# Antibody Fv variants against a barstar domain-containing protein

The target was a bacterial barstar (barnase inhibitor) domain-containing protein, modeled with this sequence: MTVTVLTISLLGKRTKAEVLHVLGEVLQLGGPGGNHPVRPGGQAGWGHNWDALFDCLLNLPSGGIWGTSPPVRFPLRLVLTDVGQLAQQSPDALAVLTDLLEQTRDTYARTGRIFEFAIEA

The starting antibody Fv had these sequences: VH: QVQLVQSGAEVKKPGASVKVSCKASGYGAPYRNINWVRQAPGQGLEWMGWILRFGGKTNYAQKVQGRVTMTADTSTSTAYMDLRSLRSDDTAVYYCARAKSGTGQGGMGVWGQGTTVTVSS VL: DIVMTQTPLSLSVTPGQPASISCKSSQSLYFYGDDTRLYWYLQKPGQPPQLLIYKASNRASGVPDRFSGSGSGTDFTLKISRVEAEDVGIYYCMQLLKYPETFGQGTKVEIK

A model of the two together, with the target as the first chain:
């Protein structure tokens, strides 16, 4: 079984906003609008909030919420590294992110898709 | 710790509708899907469906498909289950339930107190 | 649908004695790694269900160590090493591998 591994370094990231920005870049969450907030009446991007992140994560095999990003192949292992500064300075953000990743794993499992993740210092 | 608090008991006539609410409260009211499970008097547990808190995606058990609508209001952290065209065999206690945050357990570690719905002529 | 079959449906136990409940699924509940999608719940009289065992063999937080889950594939067992009065209620196994989620019929545990 070939597992797609995506490693995302959070080195130097201390806040929710910084983490969301890195995830938007690596996972190409914004589609036509790129890694920029969605604008009223304008080109799509993505919302840069926890709700939007969860929706984007659930659409990884479909090419994102817009269907235009490269589809992510499953089984997938998402590895977040260098989380020490985030853990120290925004422990609530790390807790929410962890919960979102757990829910993403459980949701994919219900359709037979393997999504795993690891959070490393 | 997250708590799920449900709306009060309902008495309905056949053919009516009922809408049960489930409010999530407590520290870090986290981003988890809500399951609905019912239990007729003297009977076992029956899964009715779930709703993703984000994006409003739903999955309904076939027995109630076409008669149930599950929704969520993220601004109030409240999920709703609306069951229409009630029959006497819809008399049951209705529970909302979700996974416990930060544990990796999945399943239904947090349950509402239950809402008794009685359907009688 | 995955059918979950519990035996026995009713169990009368002398206080302090062991109890054992079987749950069989109509297909394997193995998913991946150490994740077997089998869960056990206890519903005490007048209360909502509470999670006892997750992923076949892991005790949920706050569950006494007299409760243990075992099994794999299609055959699962919940054991109570010494039944106490507070263990009275209906025990349900549940699978989370495929939609719809399904429960066993329940096993009522009573004290003699």
């Amino acid at each position: 079984m070939t597992v797609t591994v995506l490693t995302i370094s959070l080195l130097g990231k201390r806040t929710k906003a910084e983490v969301l920005h890195v995830l938007g870049e690596v996972l190409q969450l914004g589609g036509p609008g790129g890694n920029h907030p969605v604008r009223p009446g304008g080109q799509a991007g993505w919302g840069h909030n926890w709700d939007a992140l969860f929706d984007c994560l659930l659409n990884l095999p479909s090419g994102g919420i817009w269907g235009t990003s490269p589809p992510v192949r499953f089984p997938l292992r998402l590895v977040l590294t260098d989380v020490g500064q985030l853990a120290q300075q925004s422990p609530d953000a790390l807790a929410v992110l962890t919960d979102l990743l757990e829910q993403t794993r459980d949701t994919y499992a219900r359709t037979g898709r393997i999504f795993e993740f690891a959070i490393e210092a | 710790q997250v708590q799920l608090v449900q709306s009060g008991a309902e008495v309905k006539k056949p053919g009516a509708s009922v809408k049960v609410s489930c409010k999530a409260s407590g520290y870090g009211a986290p981003y988890r899907n809500i399951n609905w499970v019912r239990q007729a008097p003297g009977q076992g547990l029956e899964w009715m469906g779930w709703i993703l808190r984000f994006g409003g995606k739903t999955n309904y058990a076939q027995k109630v498909q076409g008669r149930v609508t599950m929704t969520a209001d993220t601004s109030t952290s409240t999920a709703y289950m609306d069951l229409r065209s009630l029959r006497s065999d819809d008399t049951a206690v209705y529970y909302c339930a979700r996974a416990k945050s930060g544990t990796g357990q999945g399943g239904m570690g947090v349950w509402g107190q239950g809402t008794t719905v009685t359907v009688s002529s | 649908d995955i059918v979950m079959t519990q035996t026995p449906l009713s169990l009368s136990v002398t206080p302090g004695q062991p109890a054992s409940i079987s749950c069989k699924s109509s297909q394997s509940l193995y998913f991946y790694g150490d994740d077997t999608r089998l869960y056990w719940y206890l519903q005490k009289p007048g209360q909502p269900p509470q999670l006892l065992i997750y992923k076949a063999s892991n005790r949920a937080s706050g569950v006494p160590d007299r409760f243990s889950g075992s099994g794999s594939g299609t055959d699962f067992t919940l054991k109570i090493s010494r039944v106490e009065a507070e263990d009275v209620g209906i025990y349900y196994c549940m699978q989370l591998l495929k939609y719809p989620e399904t429960f066993g019929q329940g096993t009522k545990v009573e004290i003699k």

The site was largely helical. It included a hydrophobic patch (target Trp50, Phe54, Val96 and Leu100) bordered by Asp51, and a polar helix face carrying target Asp99, Glu102, Gln103, Arg105 and Asp106. It continued through target Ala109 and Arg110 into a loop and a strand bearing Ile114.

Residues are numbered sequentially along each chain, and antibody positions are marked VH or VL. All structures and effects on binding were computed, and none was tested by experiment. Each variant was made from and compared with the baseline, the best design up to that point.

## CDR-H1 and the VL loops

The first variant combined VH Asn33 to Asp in CDR-H1 with VL Arg37 to Met in CDR-L1. Benchmarked against the baseline, it ranked lower for predicted binding. VH Asn33 had made a backbone hydrogen bond with target Gln103, while VL Arg37 had only grazed target Asp106 and Ala109. The variant could not be placed reliably on the target. Adding a negative charge and removing a positive one may have been unfavorable near an acidic helix, but the two effects could not be separated, and neither mutation was kept.

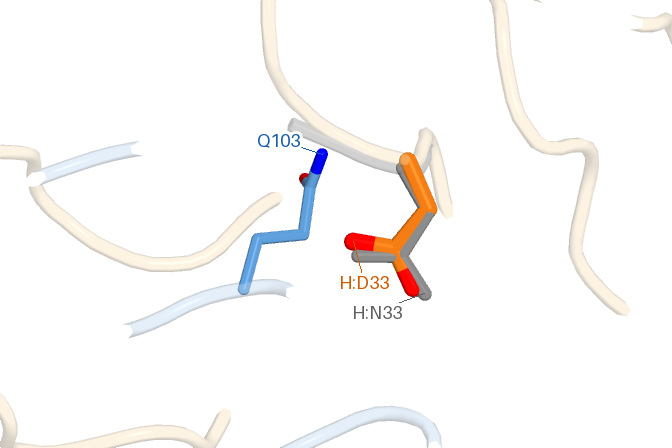
VH Asn33 to Asp is overlaid on the baseline pose near target Gln103, with the old side chain gray, the new one orange and the target blue. Each close-up shows one of several predicted models, with close polar atoms joined by dashes; a bond that most other predictions lack is treated as absent in the text.

When VL Leu97 to Lys was introduced into CDR-L3, binding was predicted to weaken. The leucine had made only marginal contact with target Ala109 and Arg110, and the variant's binding geometry was uncertain. A lysine might have been repelled by that arginine, although such sparse contacts did not establish a cause. Leucine was retained.

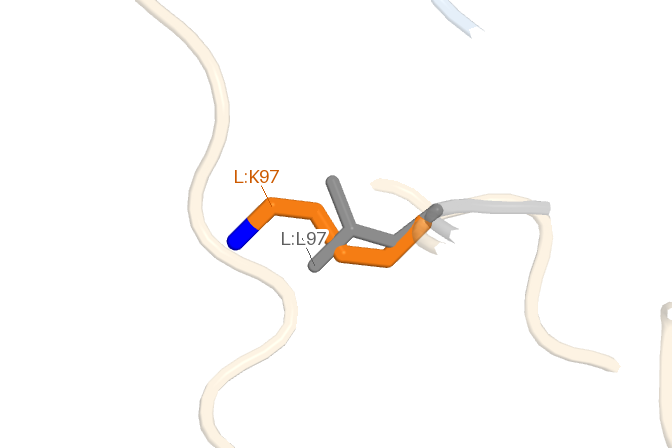
VL Leu97 to Lys is overlaid on the baseline pose, with no target residue close enough to be drawn.

VH Tyr31 to Gly, in CDR-H1, probably impaired binding, according to the model. The tyrosine had rested against target Trp50, Val96 and Leu100 and formed a backbone hydrogen bond with Gln103. No dependable pose emerged for the variant, but glycine would be expected to leave the hydrophobic patch uncovered and make the loop more flexible. The mutation was dropped.

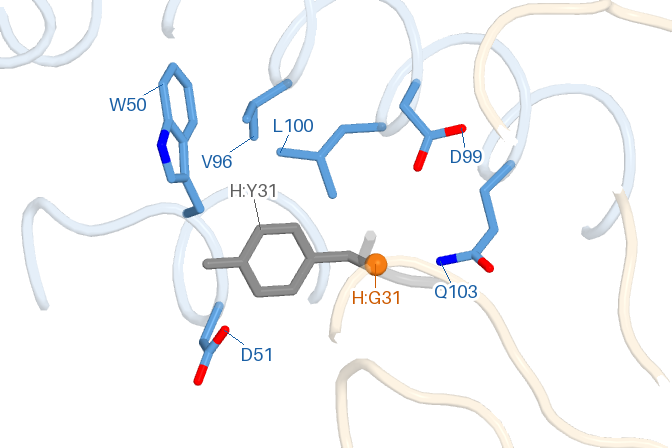
VH Tyr31 to Gly is overlaid on the baseline pose among target Trp50, Asp51, Val96, Asp99, Leu100 and Gln103.

## The Arg110 region and CDR-H2

Compared with the baseline, the VL Tyr99 to Trp variant ranked higher for predicted binding. Both aromatic residues at this CDR-L3 position lay against target Arg110. The larger indole may have offered the arginine a broader surface, although it gained no new partner. This variant became the baseline.

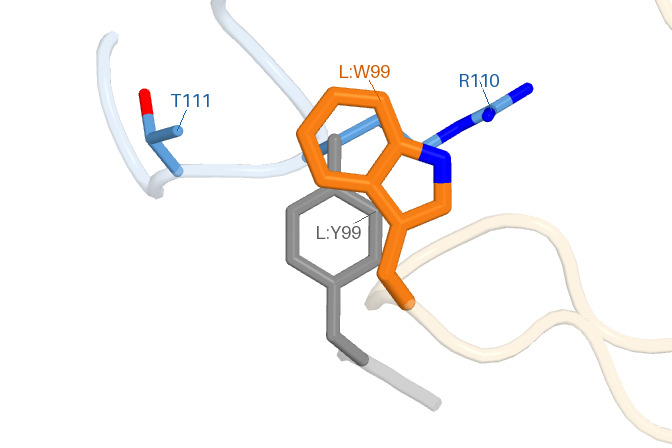
VL Tyr99 to Trp is shown beside target Arg110 and Thr111.

With VH Gly55 to Arg introduced into CDR-H2, binding was expected to weaken. The glycine had been just within reach of target Asp51, and the arginine variant gave no trustworthy pose. Nearby negative charge was therefore not enough to favor a basic residue, perhaps because the loop needed the small size or backbone freedom of glycine. The baseline was unchanged.

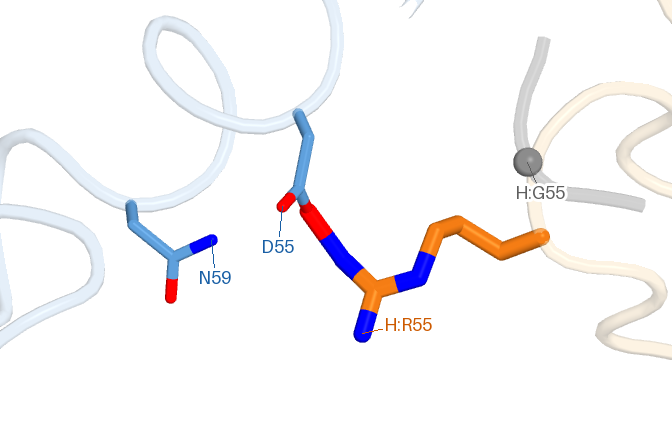
VH Gly55 to Arg is shown with target Asp55 and Asn59.

VL Glu101 to Asp, in CDR-L3, probably improved binding as modeled. The glutamate had both leaned on target Arg110 and formed a salt bridge with it, whereas the shorter aspartate kept only the bridge. VL Leu96 now packed against the same arginine, and VH Asn33 lost its packing with target Gln103. The shorter acid may have preserved the charge pairing while letting the loop fit more closely. It was carried forward.

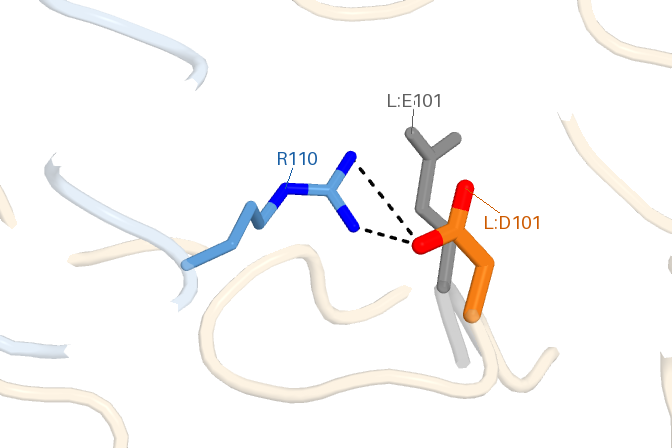
VL Glu101 to Asp is shown with target Arg110.

Benchmarked against this baseline, the VL Phe31 to Val variant ranked far lower for predicted binding. The CDR-L1 phenylalanine had spanned target Ala109, Gly112, Arg113 and Ile114, where the helix gave way to loop and strand. The variant's placement was unresolved, but a short, branched valine presumably could not cover the surface that the flat ring had. Phenylalanine stayed.

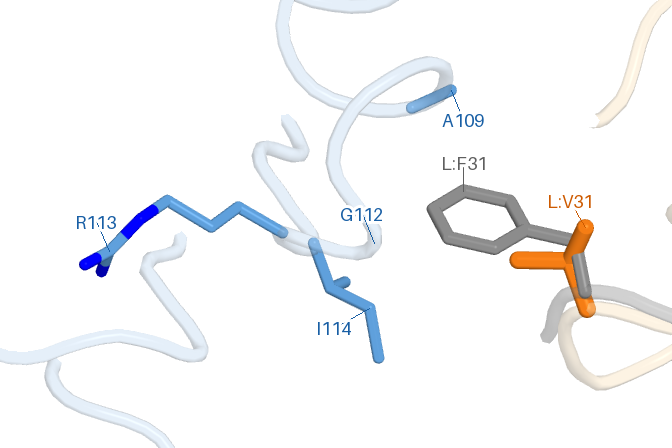
VL Phe31 to Val is overlaid on the baseline pose beside target Ala109, Gly112, Arg113 and Ile114.

## The VH loops around target Asp51

When VH Arg53 to Pro was introduced into CDR-H2, binding was predicted to improve greatly. The arginine had formed a salt bridge with target Asp51, whereas the proline made no persistent contact with the target. In the neighboring loop, however, VH Tyr31 gained a hydrogen bond to target Asp51 and packing with target Phe54, while losing its backbone bond with Gln103. VH Arg32 exchanged a salt bridge with target Asp99 for a hydrogen bond to Gln103, and VL Arg37 no longer sat near the like charge of target Arg110.

The benefit thus appeared indirect. Proline may have stiffened CDR-H2, or removing the arginine may have freed target Asp51 for the tyrosine. The mutation joined the baseline.

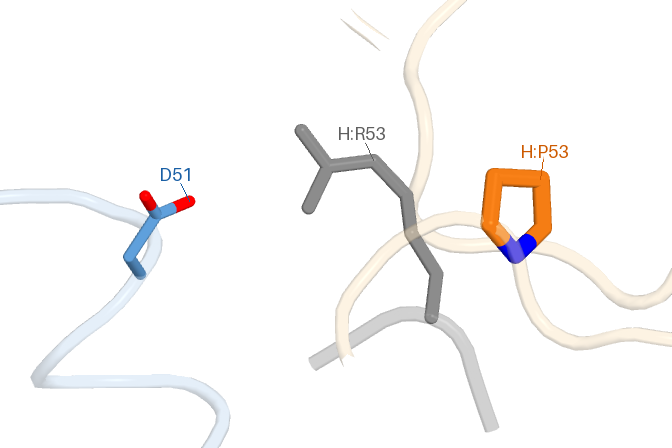
VH Arg53 to Pro is shown near target Asp51.

VH Pro30 to Lys, together with the reversion of VL Trp99 to Tyr, probably improved binding in the model. The CDR-H1 proline had lacked a stable target contact, and the lysine formed a salt bridge with target Asp51. VL Tyr99 lay against target Arg110 as the tryptophan had. VL Arg37 lost a salt bridge with target Asp106 and now sat near target Arg110 instead of Arg105. The new lysine bridge was a plausible source of the gain, since tryptophan had earlier outranked tyrosine, but the lysine was never tried alone. Both mutations were carried forward.

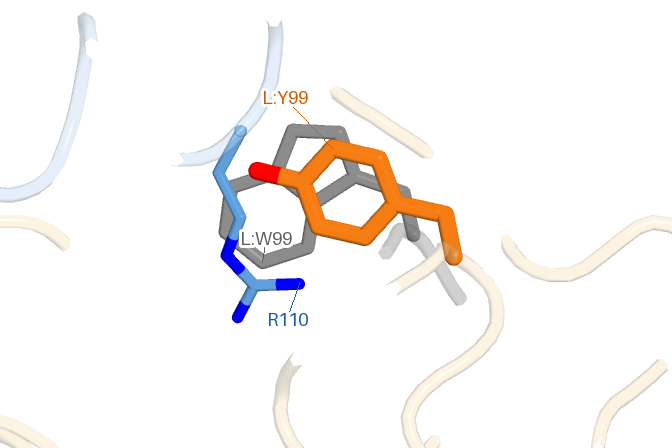
VL Trp99 to Tyr is shown beside target Arg110.

## CDR-H3 and its VL neighbors

Against the baseline, the VH Thr103 to Gly variant ranked about equally for predicted binding. The CDR-H3 threonine had made a backbone hydrogen bond with target Glu102, which the glycine only brushed. That bond seemed dispensable, possibly because other VH residues also engaged the glutamate. The baseline kept threonine.

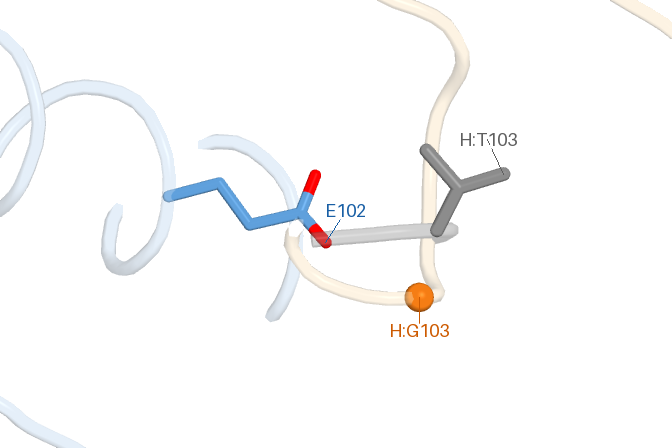
VH Thr103 to Gly is shown with target Glu102.

When VH Gly104 to Asp and VL Tyr99 to Leu were introduced together, binding was predicted to weaken sharply. The CDR-H3 glycine had made backbone hydrogen bonds with target Glu102 and Arg105. The aspartate held no lasting contact, and VH Thr103 also lost its bond with target Glu102. VL Leu99 still packed against target Arg110, while VL Arg37 was no longer close to it. An acid beside target Glu102 may have displaced CDR-H3, but losing the aromatic ring in VL could also have contributed. Neither mutation was kept.

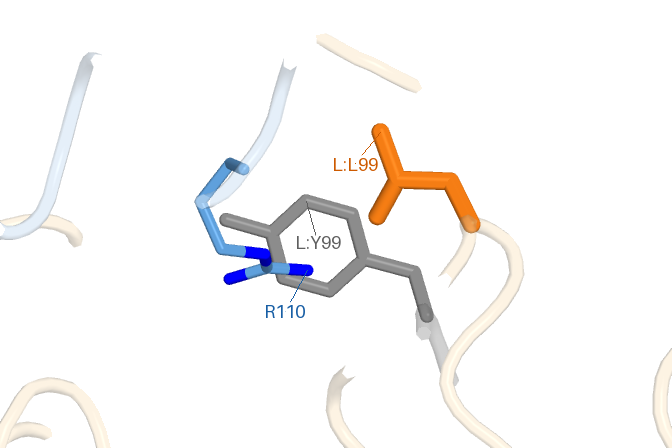
VL Tyr99 to Leu is shown beside target Arg110.

VL Arg37 to Lys probably made no difference to computed binding. The CDR-L1 arginine had sat near the positive charge of target Arg110, whereas the lysine only skimmed target Ala109. Easing that apparent repulsion brought no clear benefit, which suggested that it had cost little. Arginine remained in the baseline.

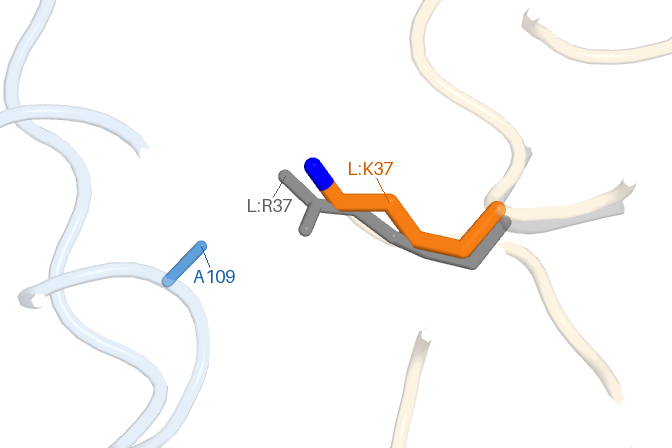
VL Arg37 to Lys is shown near target Ala109.

Benchmarked against the baseline, the VH Gly106 to Tyr variant ranked about the same for predicted binding. The CDR-H3 glycine had scarcely reached target Arg105 and Asp106. The tyrosine packed against target Asp106 and Arg110 and hydrogen-bonded to the latter. VH Gln105 also gained a backbone bond with target Arg105, and VL Arg37 ceased to approach target Arg110. The richer contacts did not explain the unchanged ranking, and the mutation was not adopted.

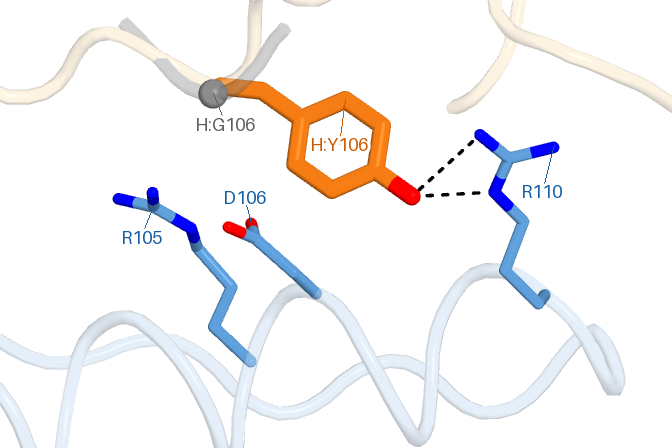
VH Gly106 to Tyr is shown with target Arg105, Asp106 and Arg110.

## CDR-H1 against the target helices

With VH Arg32 to Phe introduced into CDR-H1, binding was expected to weaken greatly. The arginine had lain along target Asp99, Glu102 and Gln103, forming salt bridges with Glu102 and Asp106 and a hydrogen bond to Gln103. Phenylalanine kept only the packing with target Asp99. VH Asn33 lost its backbone bond with target Gln103, and VH Leu52 its packing there. The backbone bond of VH Gly102 shifted from target Glu102 to Asp99, and VL Arg37 gained a salt bridge with target Asp106. These adjustments apparently could not replace a long, positive side chain on the acidic helix face, and arginine was retained.

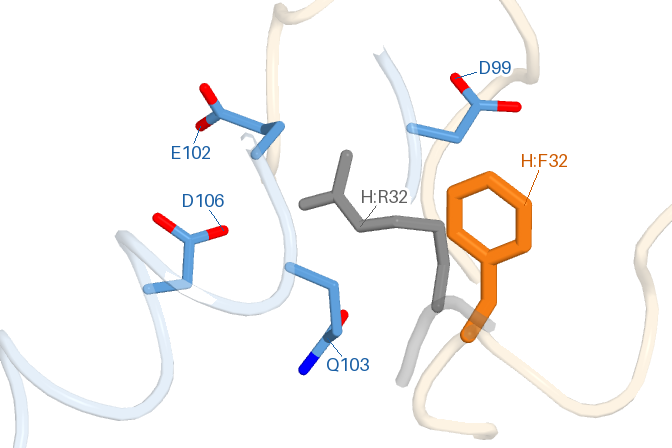
VH Arg32 to Phe is shown with target Asp99, Glu102, Gln103 and Asp106.

VH Tyr31 to His probably impaired binding as modeled. Histidine kept a hydrogen bond to target Asp51 and packing with target Phe54 and Leu100, but lost the tyrosine's contacts with target Trp50, Val96 and the Asp51 backbone. VL Arg37 also came near the like charge of target Arg105. Together with the earlier glycine variant, this suggested that the position needed a large ring to cover the hydrophobic patch. Tyrosine was kept.

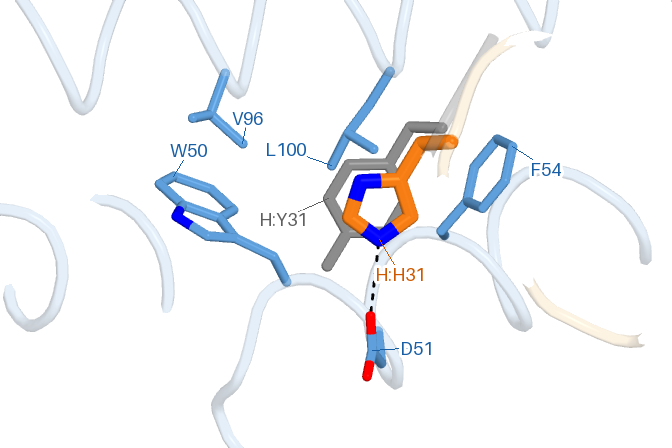
VH Tyr31 to His is shown among target Trp50, Asp51, Phe54, Val96 and Leu100.

## The whole interface

The best design carried VH Pro30 to Lys, VH Arg53 to Pro and VL Glu101 to Asp, with VL position 99 back at tyrosine. It ranked far above the start for predicted binding, and its interface was modeled with confidence.

Its sequences were: VH: QVQLVQSGAEVKKPGASVKVSCKASGYGAKYRNINWVRQAPGQGLEWMGWILPFGGKTNYAQKVQGRVTMTADTSTSTAYMDLRSLRSDDTAVYYCARAKSGTGQGGMGVWGQGTTVTVSS VL: DIVMTQTPLSLSVTPGQPASISCKSSQSLYFYGDDTRLYWYLQKPGQPPQLLIYKASNRASGVPDRFSGSGSGTDFTLKISRVEAEDVGIYYCMQLLKYPDTFGQGTKVEIK

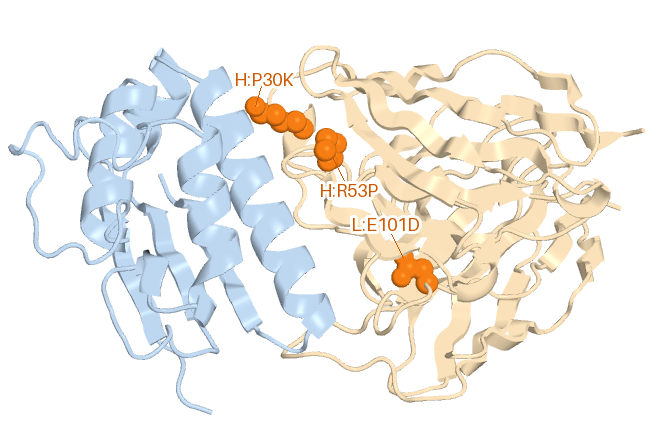
The final complex is shown with the target pale blue, the binder pale orange and the side chains that differ from the start as orange spheres.

The predictions favored a large aromatic residue toward each end of the site: VH Tyr31 on the hydrophobic patch and VL Phe31 between target Ala109 and Ile114. Between them, they favored the positive charge and hydrogen bonding of VH Arg32 on the acidic helix face. Target Arg110 was best matched by a short acid at VL position 101, alongside tyrosine or tryptophan at VL position 99. Near target Asp51, the preferred arrangement had proline at VH position 53 and, on the evidence of a paired mutation, lysine at VH position 30.

The predictions argued against shrinking either aromatic anchor, exchanging VH Arg32 for a hydrophobic ring, or placing arginine at VH position 53 or 55 or lysine at VL position 97. Aspartate at VH position 33 or 104 was also suspect, although each was tried only with a second mutation. Overall, they favored covering the hydrophobic surfaces and pairing charges at specific positions over simply adding contacts.